Nanobody variants against a Poribacteria anti-sigma factor antagonist

The site on this anti-sigma factor antagonist from Poribacteria bacterium posed a problem of mixed chemistry. Its largely helical surface held nonpolar residues alongside charged ones, and a binder had to displace water from the former without burying the latter unpaired. The binder was a 117-residue nanobody (VHH). All structures and binding effects were computed rather than measured, and the predictions may be mistaken.

Target sequence: MQVNVRHKGNITILDIEGKVIGADALALKSIIDQQIEAANNEAEQEEKLNLILNMERVQMMDSSGLGVLVASYTTIRRNDGRVVLLNLGGNIRSLIVMAKLMTIFDCYNTEAEAIGHFL

Starting nanobody: QLQLVESGGGLVQAGGSMRLSCAASGSSDVLIMGWHRQAPGKQRELVAAIFFAYTEYDDSVKGRFTISRDNTKNTVYLQMNSLKVEDTAVYYCARTIFTGGGEKYYWGQGTQVTVSS

The predicted pose of the binder on its target:
């Protein structure tokens, strides 16, 4: 699994590639927690994390991956941040629907629309 | 109707171990569950949470407590090892429901854990 971190204004974008399973799911959680800490440590400004998870190149998720998504949502909301999903593939979308998680996440099909969520 | 029933609490010596159980009825699953505790004069605080196969712990219990689940029994457990006097509290099992505005909890009635020196 690889993660590329991008910034557009006050929006953080994680480009996630590969399989979000087992230990890689924990690595993703650690990366997300680092973004939360970075936003909080901009504390002169009290920045809130605005996060886009770009799922376009996510090939697979397991129960650890789904758990990390939900746990990350929880942590971000407790820190008054927001998170949205971008480019869910058909298989990953089906997993999220079957896990009854579509009511938690706002999902977008273009980066421009996902960025628009925060405007 | 969801009901959460905690059991396994009681009196234990410091350094000892105890296992709490939370049986869920009236619900189809225990996929997103947590254990909270409330010490006398303190606010209720999260101790451990389980989200599908992912688990989290408060730093004060990490390495000593383990949350687990048995899906066939619709039951969540908290294994508590190396207990300290400061672990004395009422322990609550909770089902977490996520809303657009945050988290909502459905609580059990709690079980007392008392750790004596």
């Amino acid at each position: 699994m690889q993660v590329n971190v991008r910034h557009k204004g006050n929006i953080t974008i994680l480009d996630i590639e590969g399989k979000v399973i087992g230990a890689d799911a924990l690595a993703l959680k650690s990366i997300i927690d680092q973004q939360i800490e970075a936003a909080n440590n901009e504390a002169e400004q009290e920045e809130k994390l605005n996060l886009i998870l770009n799922m376009e190149r996510v090939q697979m998720m397991d129960s650890s991956g789904l758990g990390v998504l939900v746990a990350s949502y929880t942590t971000i909301r407790r820190n008054d941040g927001r998170v949205v999903l971008l480019n869910l593939g058909g298989n990953i979308r089906s997993l999220i629907v079957m896990a009854k998680l579509m009511t938690i996440f706002d999902c977008y099909n273009t980066e421009a629309e996902a960025i628009g969520h925060f405007l | 109707q969801l009901q959460l029933v905690e059991s396994g609490g009681g009196l234990v010596q410091a350094g000892g171990s105890m296992r709490l159980s939370c049986a869920a009825s009236g619900s189809s699953d225990v996929l997103i569950m947590g254990w909270h505790r409330q010490a006398p004069g303190k606010q209720r605080e999260l101790v451990a949470a389980i989200f599908f196969a992912y688990t989290e712990y408060d730093d004060s219990v990490k390495g000593r407590f383990t949350i687990s689940r048995d899906n066939t029994k619709n039951t969540v457990y908290l294994q508590m090892n190396s207990l300290k006097v400061e672990d004395t509290a009422v322990y609550y099992c909770a089902r977490t429901i996520f809303t657009g505005g945050g988290e909502k909890y459905y609580w059990g009635q709690g079980t007392q854990v008392t750790v004596s020196s």

Numbering ran sequentially along each chain, not by an antibody scheme. At the start, the binder's CDR2 loop laid Phe51, Phe52 and Tyr54 around target Gly67 and paired Glu56 with target Lys29, while Phe98 reached in from CDR3. Each mutant was made from, and compared with, the current lead.

The first mutant combined Ser28 to Asp in CDR1 with Phe98 to Ile in CDR3, and was predicted to bind more tightly. Ile98 kept the ring's contacts with target Tyr73 and Ile104 but exchanged Val70 for Thr74. Binder residue 28 had no lasting contact in either form. The branched side chain may have fitted the helix better, though neither mutation was tested alone. This mutant became the current lead.

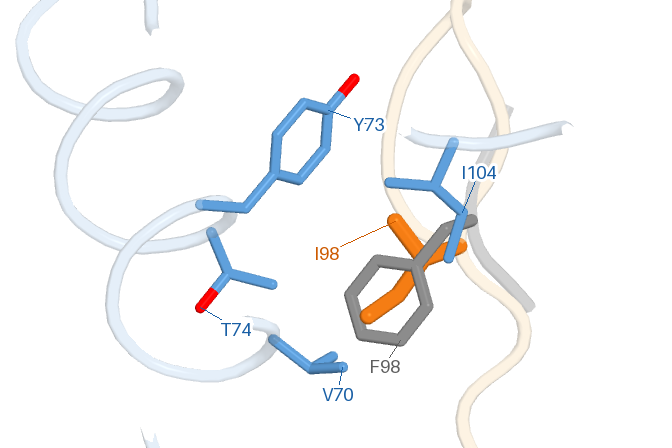
Binder Phe98 to Ile, with the old side chain in gray, the new one in orange, and target Val70, Tyr73, Thr74 and Ile104 in blue. Here and below, any dashes link polar atoms that lie close in one sampled model; a bond that most other predictions lack is treated as absent in the text.

Ala53 to Tyr, in CDR2, was predicted to impair binding and was dropped. Both side chains rested against target Ser63, so the ring apparently added bulk without finding another partner.

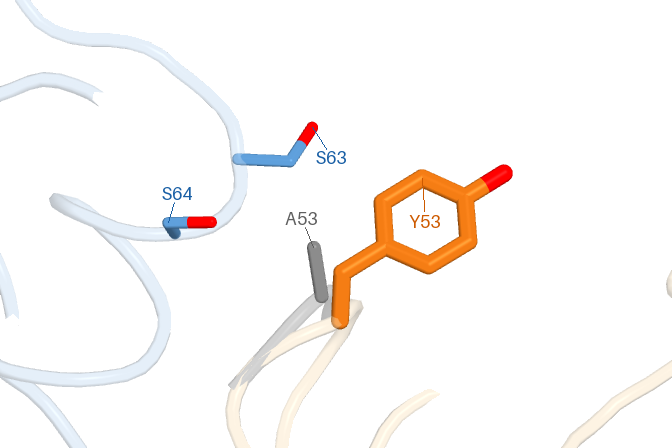
Binder Ala53 to Tyr beside target Ser63 and Ser64.

With Gly100 to Lys in CDR3, predicted binding improved. Glycine had offered only a backbone hydrogen bond to target Arg77. Lysine kept it, lay against target Ile104 and formed a salt bridge with target Asp106. A hydrocarbon stem ending in a positive charge probably suited this pairing of a nonpolar residue and an acid. Lys100 joined the current lead.

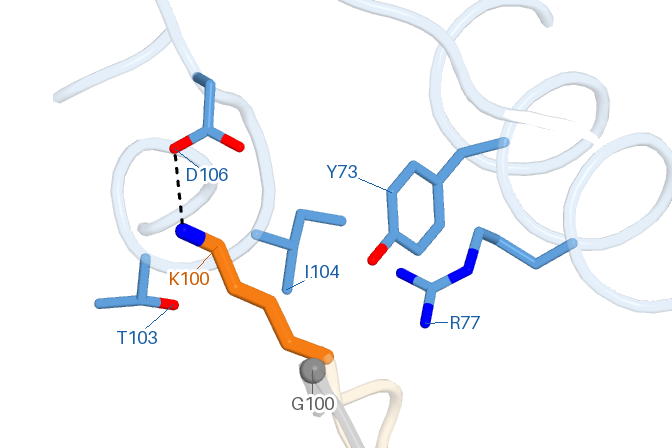
Binder Gly100 to Lys with target Arg77, Ile104 and Asp106.

Phe51 to Val, in CDR2, made the nanobody much less likely to bind, by the model, and was not kept. The ring had covered target Gly67, Val70 and Ala71. Valine no longer reached Ala71, and the salt bridge from binder Glu56 to target Lys29 also disappeared. Glycine and alanine leave a low spot on a helix, which valine was probably too short to fill.

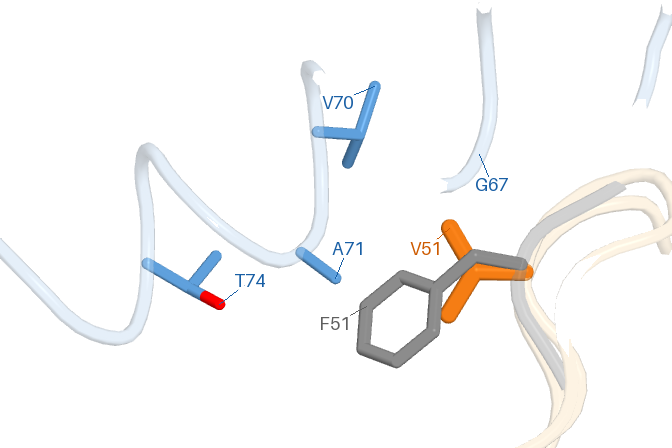
Binder Phe51 to Val facing target Gly67, Val70 and Ala71.

Ile32 to Phe, in CDR1, left predicted binding about the same. Isoleucine had only grazed target Val70, whereas phenylalanine settled against it. Binder Phe52 also reached Val70, and the backbones of binder Thr99 and Lys100 gained hydrogen bonds to target Tyr73. The added contacts brought no clear advantage, and the current lead kept Ile32.

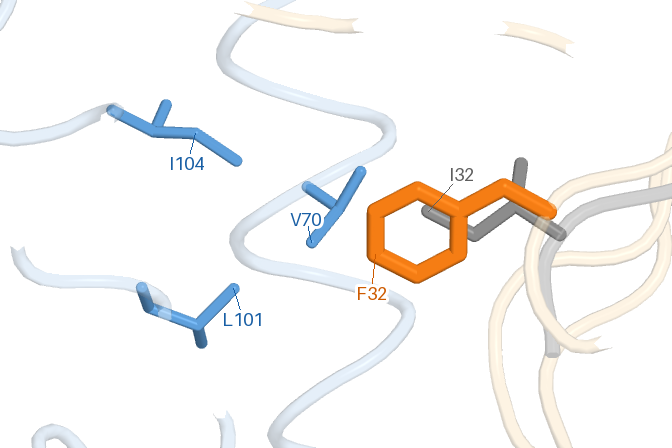
Binder Ile32 to Phe near target Val70, Leu101 and Ile104.

Pairing Phe51 to Val with Thr96 to Ile in CDR3 reduced predicted binding, and neither was retained. Valine again lost target Ala71, and binder Glu56 again parted from target Lys29. The penalty was milder than with valine alone, suggesting some compensation by Ile96. The contacts did not explain it, since neither residue at 96 steadily touched the target.

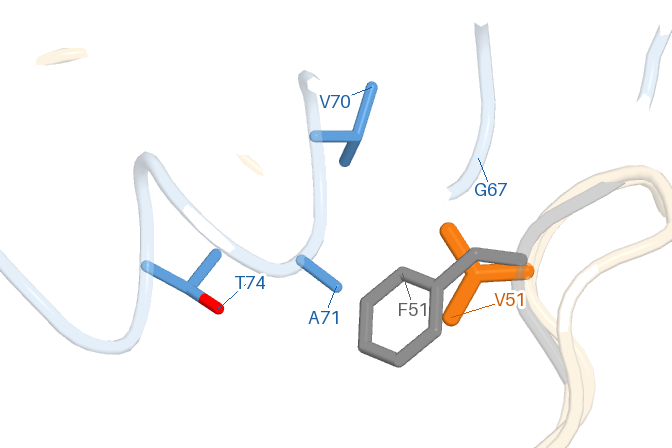
Binder Phe51 to Val in the double mutant, with target Gly67, Val70, Ala71 and Thr74.

The CDR2 mutant carrying Phe52 to Ala and Tyr54 to Phe was predicted to bind far more weakly and was set aside. Phe52 had covered target Ser63, Leu66, Gly67, Ala99 and Leu101, while Tyr54 had met target Leu26, Lys29, Gly67, Val68 and Ala71. The mutant could not be placed reliably on the target. Removing a ring was a larger chemical change than removing a hydroxyl, but their effects could not be separated.

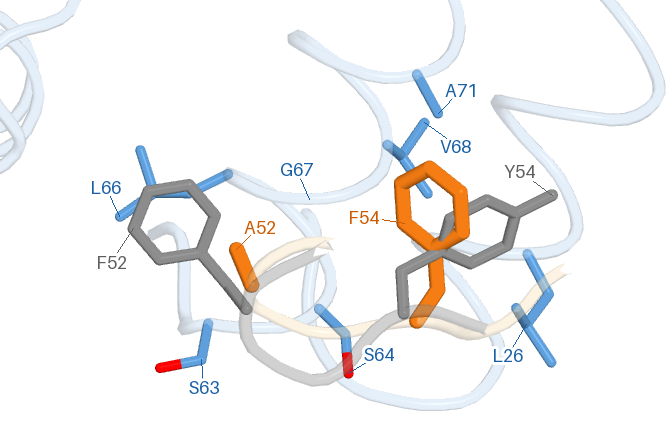
Binder Phe52 to Ala and Tyr54 to Phe, overlaid on the earlier pose with target Leu26, Leu66, Gly67 and Val68.

Tyr54 to Val sharply reduced predicted binding, so tyrosine stayed. Valine still touched target Lys29, Gly67 and Val68 and picked up Ser64, while binder Glu56 gained packing against Lys29. Target Leu26 and Ala71 were lost, however, which suggested that the ring's reach across this nonpolar patch mattered.

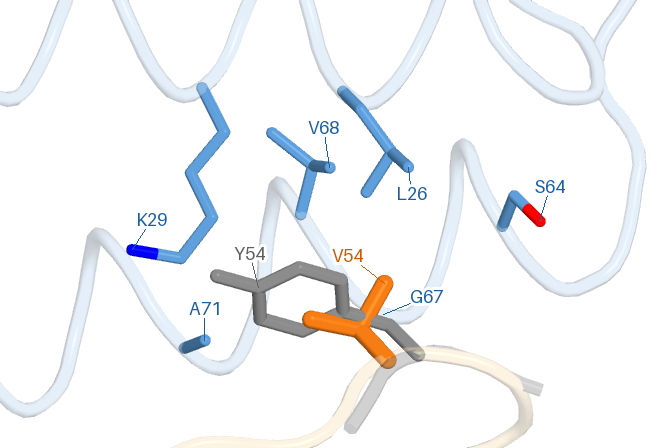
Binder Tyr54 to Val among target Leu26, Lys29, Ser64, Val68 and Ala71.

Leu31 to Tyr, in CDR1, made the nanobody much more likely to bind, by the model. Neither side chain held a steady target contact, but the neighbors changed. Binder Asp28 gained a salt bridge and a backbone hydrogen bond to target Lys100, and binder Val30 met target Val70, while binder Glu103 left target Thr74. Tyrosine may have acted indirectly, by favoring a loop shape that presented those CDR1 neighbors to the target. This mutant became the current lead.

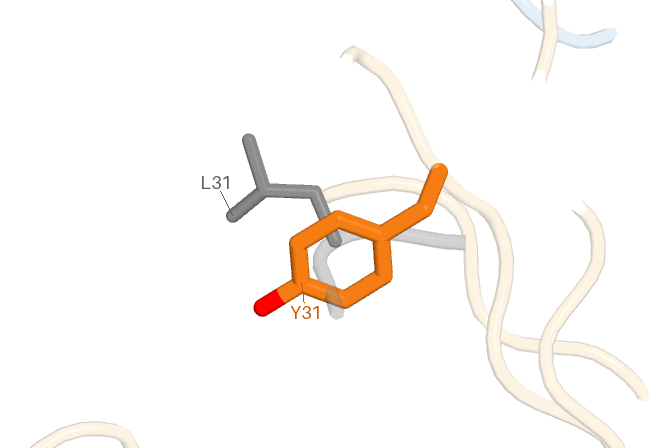
Binder Leu31 to Tyr, with the old binder overlaid on the new pose and no target residue near enough to draw.

For Ser27 to Asp, also in CDR1, predicted binding fell, and serine was retained. Its glancing contact with target Lys100 vanished, as did the packing of binder Val30 against target Ile104 and a backbone hydrogen bond from binder Ala53 to target Ser63. The extra acid formed no salt bridge and may have unsettled the loop by repelling binder Asp28.

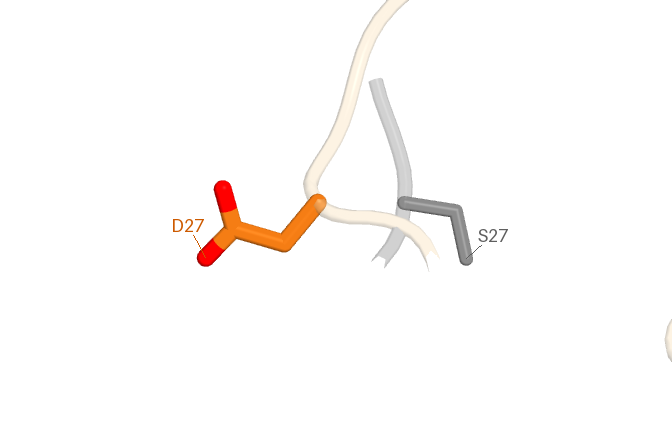
Binder Ser27 to Asp, with no target residue close enough to show.

Tyr105 to Leu, in CDR3, left predicted binding essentially unchanged and was not adopted. Tyrosine's hydrogen bond to target Arg78 was lost, and leucine found no replacement contact. That bond seemed to be worth little, perhaps because water could satisfy the arginine equally well.

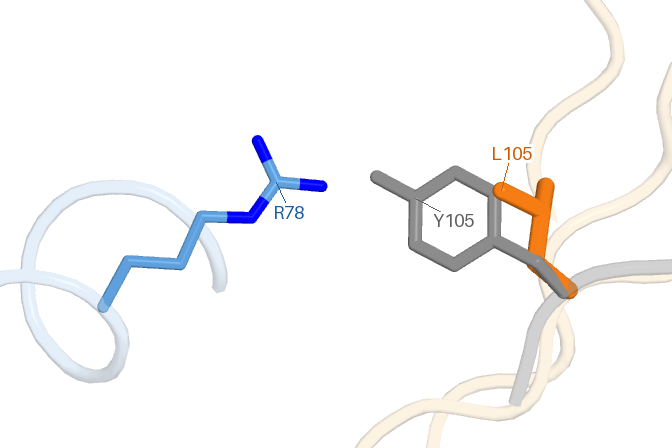
Binder Tyr105 to Leu beside target Arg78.

Returning binder Lys100 to Gly was predicted to impair binding. The backbone bond to target Arg77 survived, but the contacts with target Thr103, Ile104 and Asp106 did not. Packing of binder Phe52 against target Leu101 and of binder Glu103 against target Arg78 also lapsed. A new backbone bond from binder Thr99 to target Tyr73 apparently could not compensate, and lysine stayed.

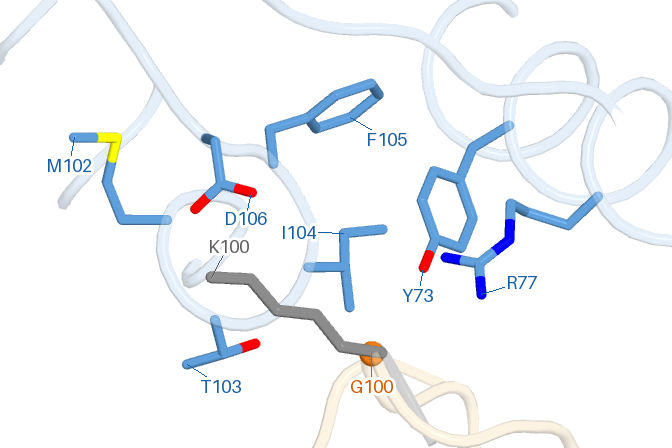
Binder Lys100 to Gly with target Arg77, Thr103, Ile104 and Asp106.

Asp28 to Met gave a mutant predicted to bind much more weakly, and it was discarded. Aspartate had held target Lys100 through both its charge and its backbone. Uncharged methionine could not form the salt bridge, a plausible cause of the loss, although the mutant's position was too uncertain for new contacts to be read.

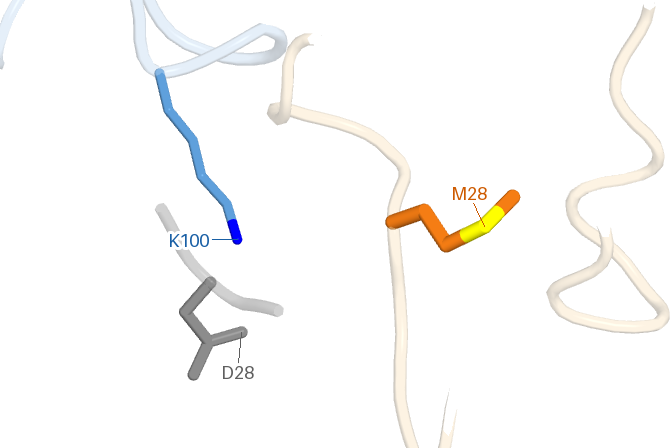
Binder Asp28 to Met, overlaid on the earlier pose beside target Lys100.

Phe51 to Glu greatly reduced predicted binding and was rejected. Where the ring had sat firmly on target Gly67, Val70 and Ala71, glutamate only brushed these and Ser63. Binder Tyr31 reached target Ala99, but binder Val30 left target Val70 and Lys100, and binder Asp28 lost its backbone bond to that lysine. Like valine, glutamate seemed unable to cover the patch, and it also brought a charge to a nonpolar surface.

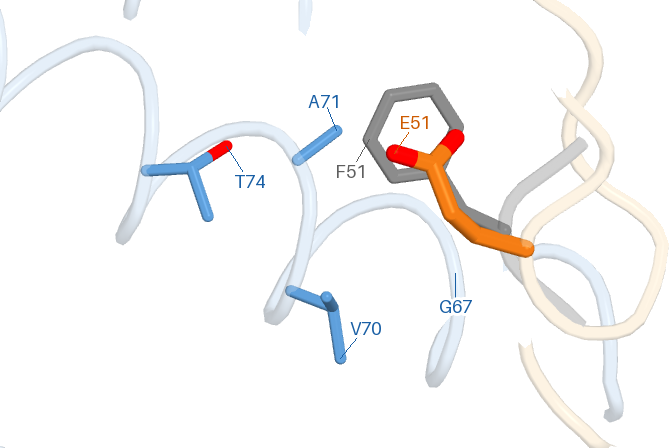
Binder Phe51 to Glu facing target Gly67, Val70 and Ala71.

With Tyr54 to Asn, the nanobody was far less likely to bind, by the model, and the current lead stood. No dependable placement emerged. A short polar amide presumably could not span target Leu26, Val68 and Ala71 as the ring had, in keeping with the valine result.

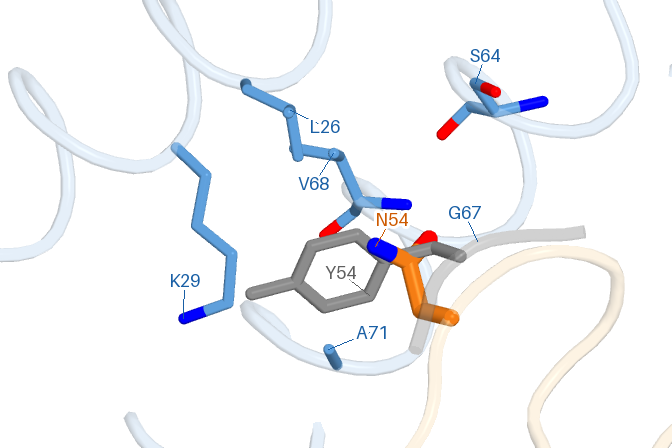
Binder Tyr54 to Asn with target Leu26, Lys29, Val68 and Ala71.

Changing binder Lys100 to Arg made little difference to predicted binding. Arginine preserved the contacts with target Arg77, Thr103, Ile104 and Asp106 and added hydrogen bonds to the backbone of target Met102, Thr103 and Phe105. Meanwhile, binder Phe52 and Glu103 lost their packing against target Leu101 and Arg78, respectively. Either long, positive side chain appeared to serve, and lysine was kept.

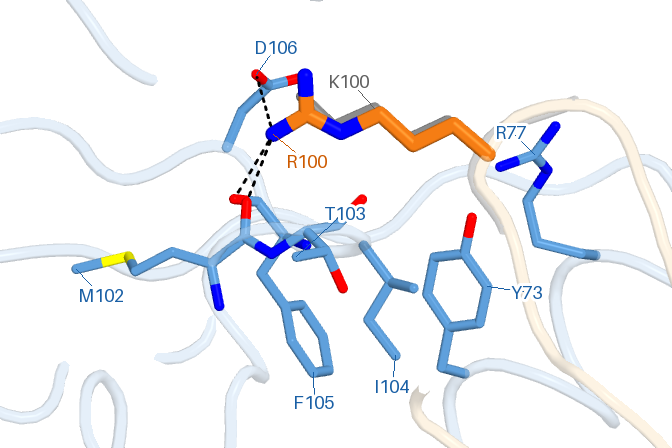
Binder Lys100 to Arg with target Met102, Thr103, Ile104, Phe105 and Asp106.

After Tyr105 to Ala, predicted binding stayed about level, and the current lead was retained. The hydrogen bond to target Arg78 disappeared, along with binder Phe52's contact with target Leu101. Together with the leucine mutant, this suggested that neither the hydroxyl nor the bulk at 105 contributed much.

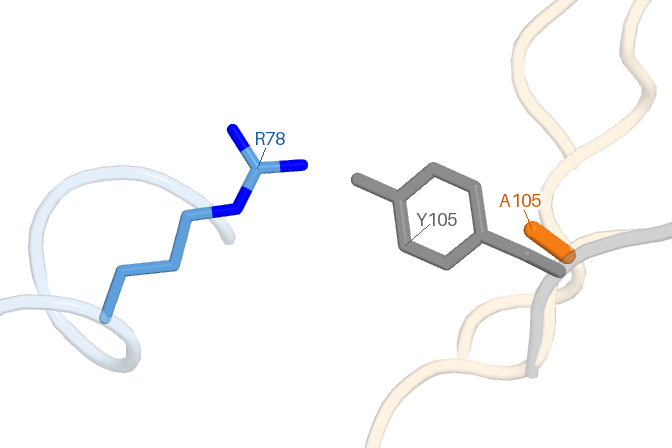
Binder Tyr105 to Ala beside target Arg78.

The best design in the series carried Ser28 to Asp, Leu31 to Tyr, Phe98 to Ile and Gly100 to Lys. It was predicted to bind far more tightly than the start, with a confidently modelled interface.

Final nanobody: QLQLVESGGGLVQAGGSMRLSCAASGSDDVYIMGWHRQAPGKQRELVAAIFFAYTEYDDSVKGRFTISRDNTKNTVYLQMNSLKVEDTAVYYCARTIITKGGEKYYWGQGTQVTVSS

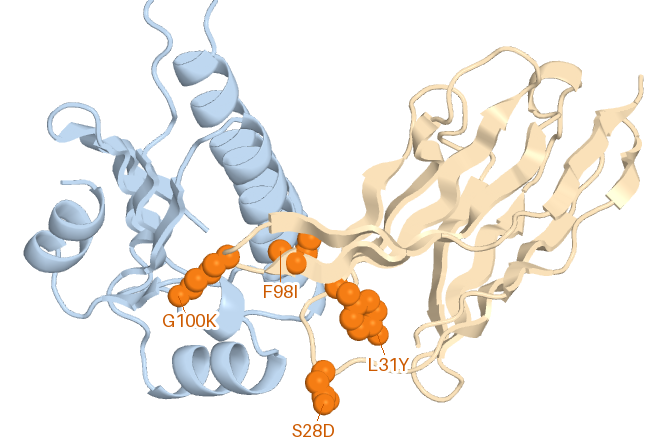
The final complex, with the target in pale blue, the binder in pale orange and the side chains that differ from the start as orange spheres.

Overall, the predictions favored an aromatic center flanked by complementary charges. Binder Phe51 and Tyr54 covered the helix around target Gly67, joined by Phe52, whose contribution was never isolated. Binder Val30 and Ile98 extended the nonpolar contact to target Ile104. Around these, the model preferred aspartate at binder 28 facing target Lys100, tyrosine at binder 31 as a probable loop support, and lysine or arginine at binder 100 facing target Asp106. Salt bridges from binder Glu56 to target Lys29 and from binder Glu103 to target Arg78 were present, but neither glutamate was varied. Binder positions 32 and 105 tolerated the mutations tried. The predictions argued against smaller or polar replacements for the rings at 51 and 54, a bulky ring at 53, a second acid at 27, and removing the charge at 28 or 100.